The target is a DUF2267 domain-containing protein from Halogranum.

Target sequence: MNYDEFVRTVQAQSDLQTESAVAAAAESILSVLGERLSHGQAEDLAAGLPDNLAAAVTQSDGNADEFDADEFIERVRRREEEHAELDGNDAATHVRSVLVGLTESTDDDRWDDTLAQLPEDFQRLYEA

Starting nanobody: EVQLVESGGGLVQAGGSLRLSCVASGIDIAKKLLAWYRQPPGNERDWVATILRRKTIYADSVKGRFTVSRDNAKNTLYLQMNSLEPEDTATYYCWDLKRNIWGQGTLVTVSS

A model of the two together, with the target as the first chain:
Amino acid sequence: MNYDEFVRTVQAQSDLQTESAVAAAAESILSVLGERLSHGQAEDLAAGLPDNLAAAVTQSDGNADEFDADEFIERVRRREEEHAELDGNDAATHVRSVLVGLTESTDDDRWDDTLAQLPEDFQRLYEA
Amino acid sequence: EVQLVESGGGLVQAGGSLRLSCVASGIDIAKKLLAWYRQPPGNERDWVATILRRKTIYADSVKGRFTVSRDNAKNTLYLQMNSLEPEDTATYYCWDLKRNIWGQGTLVTVSS
Repeated sequence: MNYDEFVRTVQAQSDLQTESAVAAAAESILSVLGERLSHGQAEDLAAGLPDNLAAAVTQSDGNADEFDADEFIERVRRREEEHAELDGNDAATHVRSVLVGLTESTDDDRWDDTLAQLPEDFQRLYEA
Repeated sequence: EVQLVESGGGLVQAGGSLRLSCVASGIDIAKKLLAWYRQPPGNERDWVATILRRKTIYADSVKGRFTVSRDNAKNTLYLQMNSLEPEDTATYYCWDLKRNIWGQGTLVTVSS
């Protein structure tokens, strides 16, 4: 993964102005994604990610929770409210920006395979 | 300036086929994050397909009937629609996800 390209893509798509704000948002989003994925799915994705994002996506107990795209955004909002650099009211924009960044900045099939395994309503997360 | 222009819509009988085109200008589609959406009359836009670098993901309602392809030389994205049903009646849009740019749409009407 090209992390500098990821950061620039997220910044261009959102109000996140610093690399630390981008990292905080991305970690919150990948932690929620890890709650939706099985343990094996989370580990497969993590193998293609930088250490901080890999740690975030594998943080959960490996029991895939069943929730839709609206609940995904709500879970991200709650996590972002615990960070001084983030505005939880912008969680939907942050989710979109991070997903676009992942798609643009990964070179292997891991992210594409993860997207294909999610419920189809998750494609709406690319909508701002 | 970036533009997406859809074409190829029209009236078709149920069971028929159409091929839609999305011609891009101002960008090179070869490596771009693109999508097809459709808006049935009086309804919200529905996701149809997401075009990734090495695969395409389809909505369950169109899987096996619709196929996306690219012609990089013509800077054009295609949607081949087979076995059309009245429920496929909609205005079809292509979308550049990264730039949040939509085309103007092309109307497909499937008669029973």

Every structure here is computed, and every verdict on binding comes from a prediction rather than a measurement.

Round 1 swaps Ile57→Leu in the nanobody's CDR2 loop (numbering runs sequentially along each chain). Ile57 rests against the target's Leu115 and Ala116. The swap is predicted to be harmless but brings no gain, so the starting design remains the running best. Leucine touches the same residues, suggesting that either hydrophobic shape suits this patch. Elsewhere, the binder's Arg45 loses a backbone hydrogen bond to the target's Arg124 at no apparent cost.

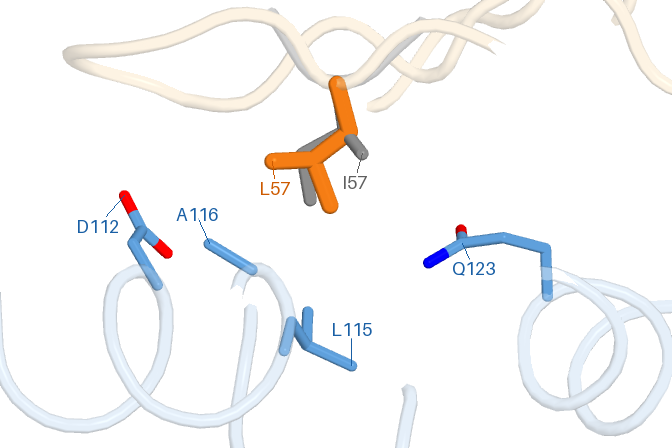
Ile57→Leu near Leu115 and Ala116, with the old side chain in gray, the new one in orange and the target's residues in blue. Dashes in these pictures mark polar contacts in a single prediction; some don't hold up in repeat predictions, and the text doesn't count them.

Round 2 tries Arg54→Leu, also in CDR2, where the arginine forms a salt bridge with Asp109 in a target loop. The design ranks lower and is set aside. Leucine still touches Asp109 but cannot pair with its charge, and a greasy side chain is probably a poor neighbor for this acidic loop.

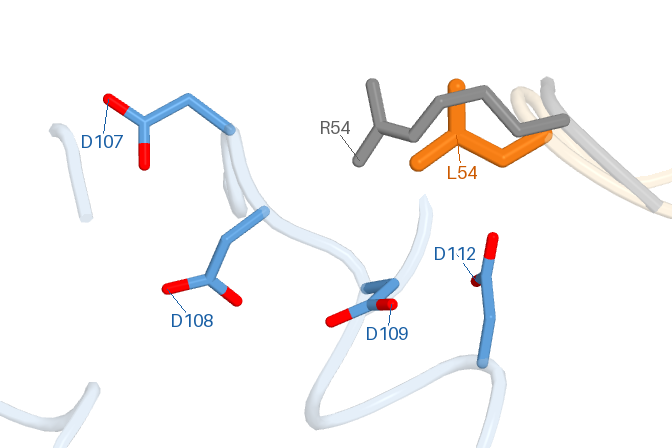
Arg54→Leu beside the target's Asp107, Asp108, Asp109 and Asp112.

Round 3 moves to CDR1 with Lys31→Arg, replacing a residue that has no lasting contact with the target. The ranking is essentially unchanged, and the swap is not kept. Arginine finds no partner either, as might be expected of a like-for-like change away from the interface. The binder's Arg45 again lets go of the target's Arg124.

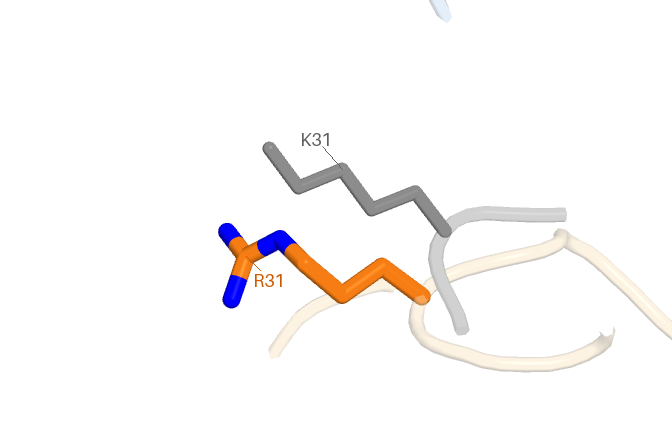
Lys31→Arg, with no target residue near enough to show.

Round 4 makes the swap Arg54→Thr, removing the arginine that pairs with the target's Asp109. This is a predicted gain, and it becomes the running best. Threonine stays against Asp109 and hydrogen-bonds to the target's Asp112 through both its backbone and its side chain. A small residue with a hydroxyl group seems to fasten CDR2 to this acidic surface better than a long, flexible, charged one.

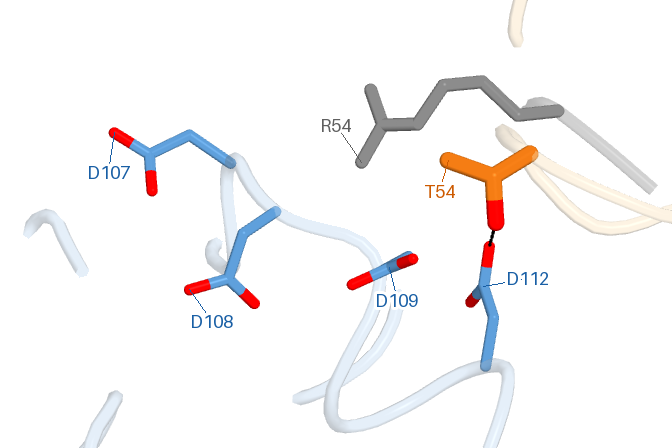
Arg54→Thr beside the target's Asp107, Asp108, Asp109 and Asp112.

In round 5, Thr54→Lys replaces the threonine that now touches Asp109 and bonds to Asp112 on the target. The result is a poorer predicted binder, so threonine stays. Lysine restores a salt bridge to Asp109 but gives up the hydrogen bonds to Asp112. Matching the loop's charge is apparently worth less than those close polar contacts.

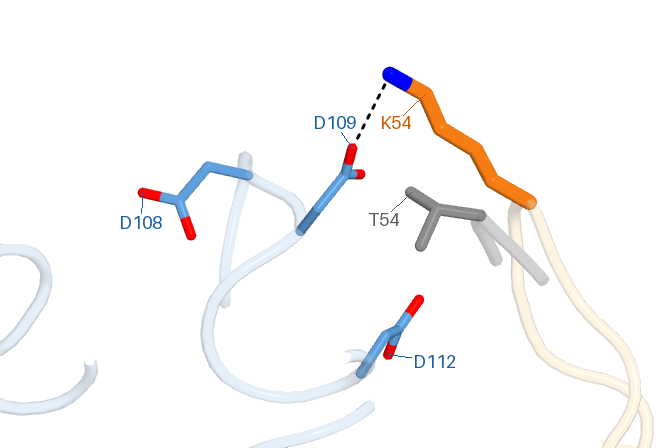
Thr54→Lys with the target's Asp108, Asp109 and Asp112.

Round 6 tests Ile57→Pro at the CDR2 position lying against the target's Leu115 and Ala116. It ranks far lower and is dropped. Proline makes no stable contact with the target, and the binder's Thr54 loses its hold on Asp109 and Asp112 as well. Because proline restricts the backbone and lacks an amide hydrogen, it may distort this whole stretch of CDR2.

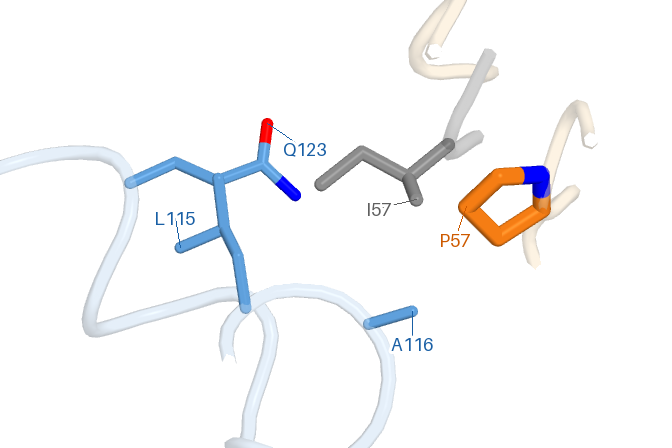
Ile57→Pro with the target's Leu115, Ala116 and Gln123.

Round 7 brings Lys55→Leu. This CDR2 lysine leans on the target's Asp112 and forms a salt bridge with Asp113. The swap is a predicted loss and is not carried forward. Leucine keeps the Asp112 contact and reaches the target's Ala116, but that bit of nonpolar packing probably cannot repay the missing charge pair.

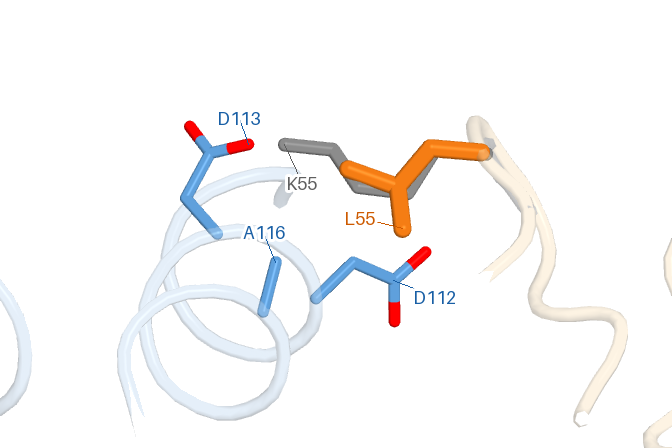
Lys55→Leu next to the target's Asp112, Asp113 and Ala116.

Round 8 swaps Thr54→Ile, again at the residue engaging the target's Asp109 and Asp112. The predicted loss is large, and the running best stands. Isoleucine touches only Asp109, and the binder's neighboring Lys55 slips off Asp112. The comparison is useful because isoleucine branches just as threonine does but carries an ethyl group in place of the hydroxyl. Threonine's advantage therefore seems to lie in its hydrogen bonding and small size.

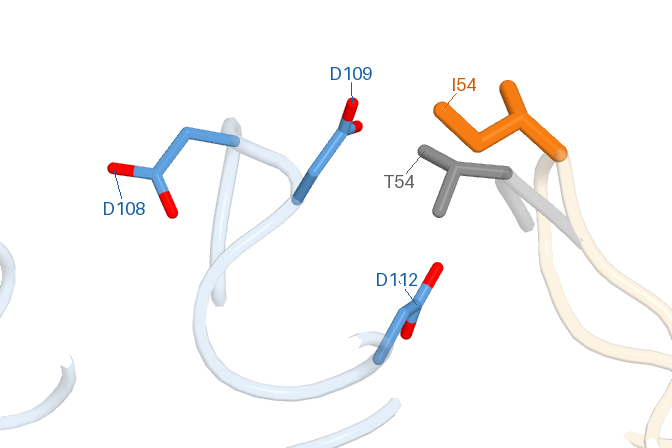
Thr54→Ile with the target's Asp108, Asp109 and Asp112.

Round 9 turns to CDR3 with Leu97→Pro. The leucine sits against the target's Tyr126, while its backbone hydrogen-bonds to the target's Arg96. This design is a much poorer predicted binder and is discarded. Proline keeps both interactions, so the contacts do not explain the drop, though strain in the loop is one possibility.

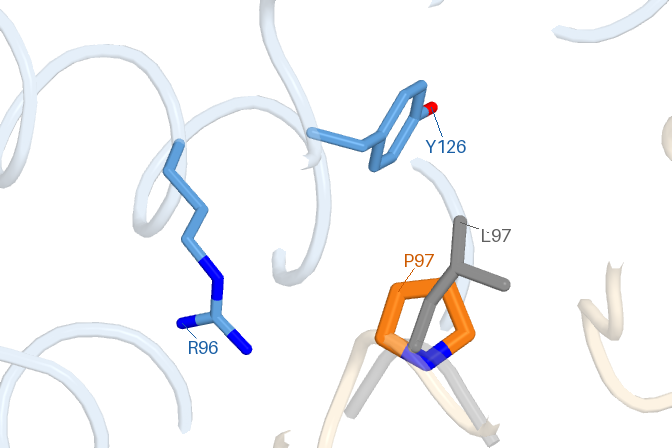
Leu97→Pro near the target's Arg96 and Tyr126.

Round 10 changes the next CDR3 residue, Lys98→Arg. The lysine lies along the target's Val100 and Glu104, forming a salt bridge with the latter. The swap is predicted to be harmful, and lysine stays. Arginine preserves the bridge but no longer touches Val100, so its broad, flat tip may fit less neatly despite carrying the same charge.

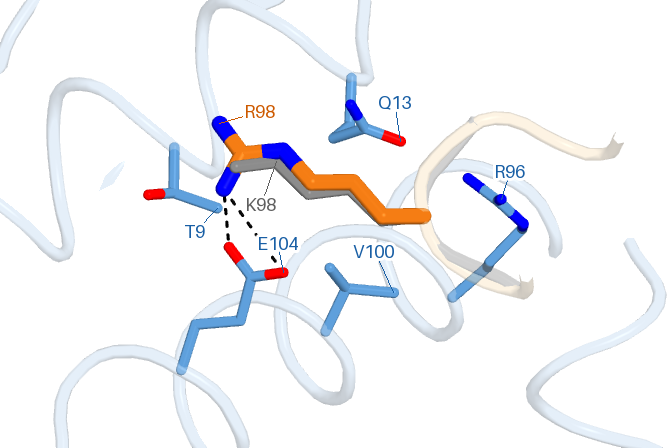
Lys98→Arg among the target's Gln13, Arg96, Val100 and Glu104.

Round 11 combines Leu33→Lys/Arg53→Pro/Lys55→Phe/Ile57→Leu. In CDR1, Leu33 touches the target's Thr103 and Tyr126. In CDR2, Arg53 lies against the target's Asp107 and Asp108, hydrogen-bonds to the backbone of Thr106 and Asp108, and bonds through its own backbone to Asp112. Lys55 meets the target's Asp112 and Asp113, and Ile57 its Leu115 and Ala116.

The combination ranks far lower and is rejected. The nanobody can no longer be placed reliably on the target, so there are no new contacts to read. A charge in a nonpolar spot, a proline in CDR2 and a lost salt bridge could all contribute, but their effects cannot be separated. Only Ile57→Leu has been tried alone, and it was predicted to be harmless.

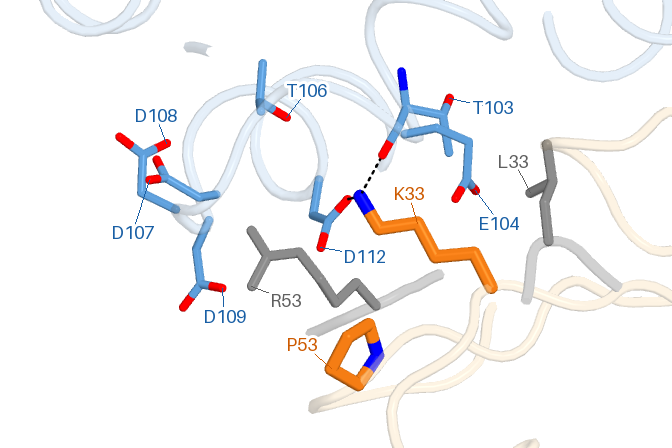
Leu33→Lys and Arg53→Pro, with target residues including Thr103, Thr106, Asp108 and Asp112.

Round 12 combines Ala30→Ser/Lys31→Asp/Lys32→Tyr/Ile57→Leu. The three CDR1 residues have no lasting target contacts, while Ile57 rests on the target's Leu115 and Ala116. The design ranks higher, and all four swaps enter the running best.

Tyr32 now lies against the target's Thr103 and Glu104, whereas Ser30 and Asp31 stay out of contact. Leu57 takes over isoleucine's contacts, and the binder's Lys98 leaves the target's Val100. The added aromatic surface is a plausible reason for the gain, but no single swap can be credited.

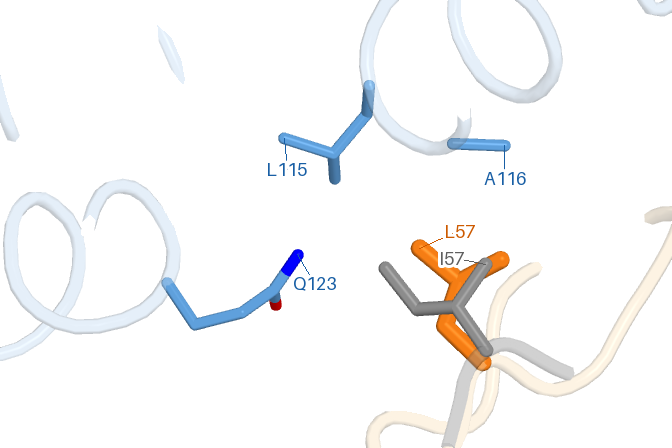
The Ile57→Leu part of the combination, near the target's Leu115, Ala116 and Gln123.

Round 13 tries Arg53→Lys. The arginine hydrogen-bonds to the target's backbone at Thr106 and Asp108, touches Asp107 and has its own backbone bond to Asp112. The two designs rank about level, so arginine is retained. Lysine keeps the Asp112 bond and reaches the target's backbone at Thr103 and Thr106. Either long, positive side chain seems able to find backbone oxygens here.

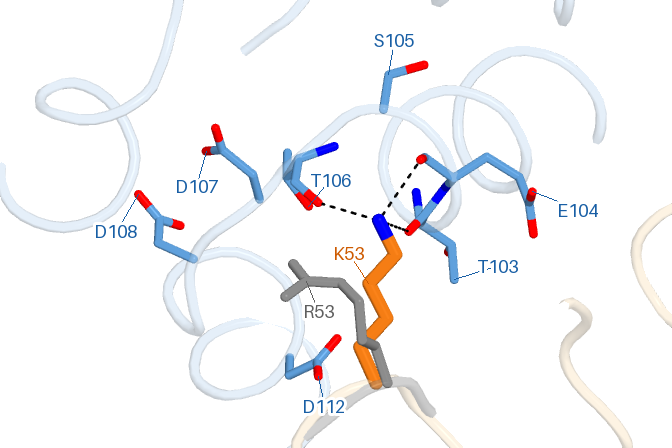
Arg53→Lys beside the target's Thr103 to Asp108 stretch and Asp112.

Round 14 bundles Leu33→Ile/Thr54→Arg/Lys98→Arg/Asn100→Ser. Leu33 touches the target's Val100, Thr103 and Tyr126, and Thr54 holds its Asp109 and Asp112. Lys98 bonds to the target's Gln13 and Glu104, while the binder's Asn100 only grazes the target's Arg96. Together the swaps produce a large predicted loss, and none is kept.

Ile33 reaches only Thr103. Arg54 bonds to the target's Asp107 to Asp109 loop but abandons Asp112, Arg98 keeps lysine's partners, and Ser100 hydrogen-bonds to Arg96. Elsewhere in the binder, Tyr32 loses its contacts, Arg53 trades its Asp112 bond for a salt bridge to Glu104, and Leu97 picks up the target's Val100. The losses around CDR1 and Asp112 may outweigh the additions, though this round cannot apportion the blame.

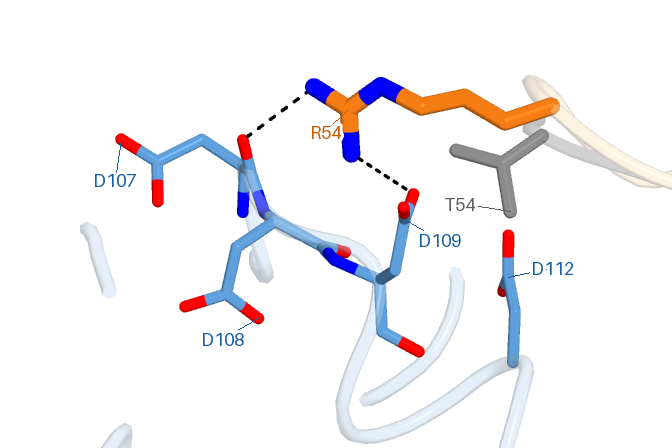
The Thr54→Arg part of the combination, with the target's Asp107, Asp108, Asp109 and Asp112.

Round 15 makes Thr54→Arg alone, replacing the threonine that touches Asp109 and bonds to Asp112 on the target. It ranks far lower, leaving the running best in place. Arginine contacts the target's Asp108 and Asp109 and hydrogen-bonds to the backbone of Asp107 and Asp108, yet loses Asp112. This swap could account for much of the previous round's loss, and it again points to Asp112 as the partner that matters.

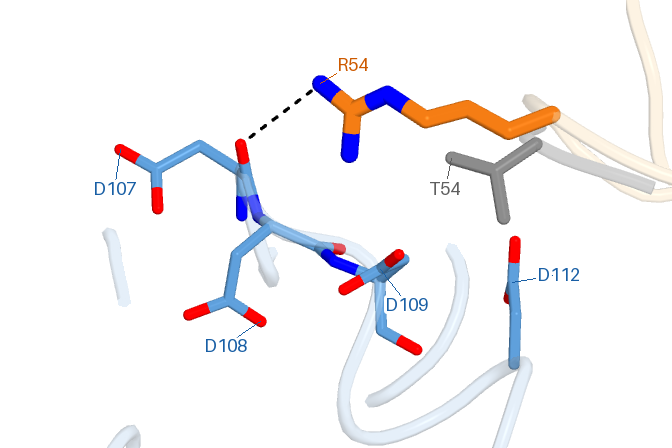
Thr54→Arg on its own, with the target's Asp107, Asp108, Asp109 and Asp112.

Round 16 swaps Leu97→Ile, where leucine touches the target's Tyr126 and bonds through its backbone to Arg96. The swap is predicted to be helpful and joins the running best. Isoleucine makes the same contacts, while the binder's adjacent Lys98 gains a backbone hydrogen bond to the target's Arg96. Branching close to the backbone may settle CDR3 into a favorable shape that proline's ring cannot match.

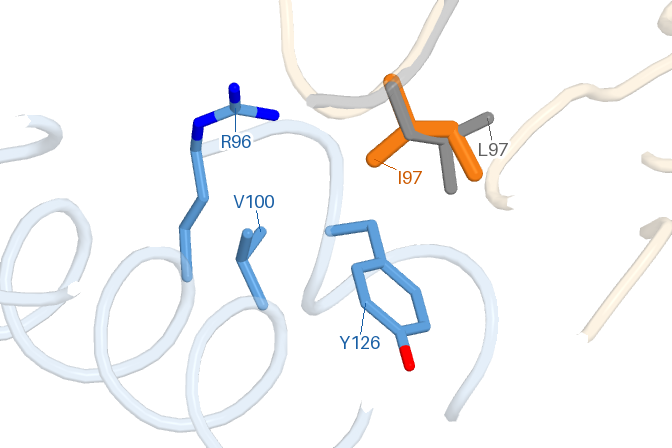
Leu97→Ile near the target's Arg96, Val100 and Tyr126.

Round 17 tests Thr50→Val in CDR2, where threonine hydrogen-bonds to the target's Gln123. The design ranks lower, so threonine stays. Valine is nearly the same shape and still touches Gln123, but its side chain cannot make the bond, which is the likely cost. In the framework, Trp47 gains a hydrogen bond to the backbone of the target's Glu120, and Asp46 pairs with the target's Arg124 while nearing its like-charged Glu127.

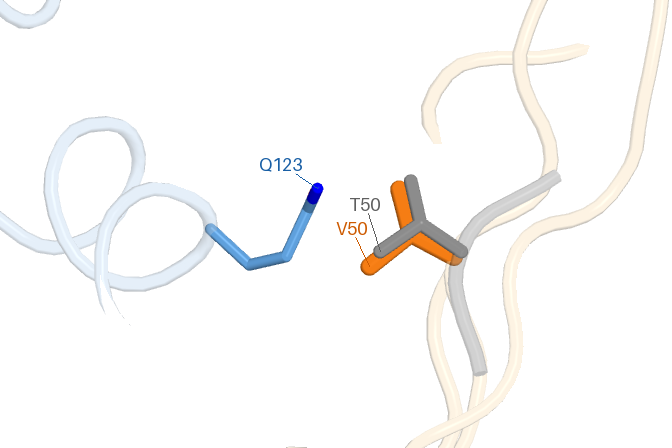
Thr50→Val beside the target's Gln123.

The best design overall comes from round 16. It carries Ala30→Ser/Lys31→Asp/Lys32→Tyr/Arg54→Thr/Ile57→Leu/Leu97→Ile, ranks far higher than the starting nanobody and has a confidently predicted interface.

Final nanobody: EVQLVESGGGLVQAGGSLRLSCVASGIDISDYLLAWYRQPPGNERDWVATILRTKTLYADSVKGRFTVSRDNAKNTLYLQMNSLEPEDTATYYCWDIKRNIWGQGTLVTVSS

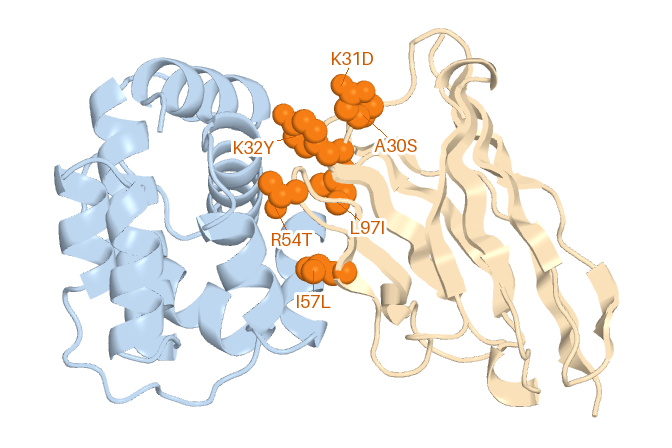
The whole final complex, with the target in pale blue, the binder in pale orange and the side chains that differ from the start as orange spheres.

The predictions favor a binder that meets this target's acidic surface with well-placed polar groups. In CDR2, that means Thr54 hydrogen-bonding to the target's Asp112, arginine or lysine at 53 reaching the target's backbone, Lys55 pairing with its Asp113 and Thr50 bonding to its Gln123. Hydrophobic side chains belong alongside, with Leu52 and either leucine or isoleucine at 57 covering the target's Leu115.

Around the target's Thr103, Glu104 and Tyr126, the favored design places Tyr32, Leu33, Trp95, Ile97 and Lys98, with the CDR3 backbone bonding to the target's Arg96. Framework residues Tyr37 and Trp47 extend the interface to the target's Glu127 and Glu120, although they, like Leu52 and Trp95, are never varied.

The predictions disfavor proline at binder positions 57 and 97, arginine at 98, and nonpolar replacements at 50, 54 and 55. They also caution against assuming that an acidic patch always wants a positive charge, since at position 54 a small, neutral threonine outranks both lysine and arginine.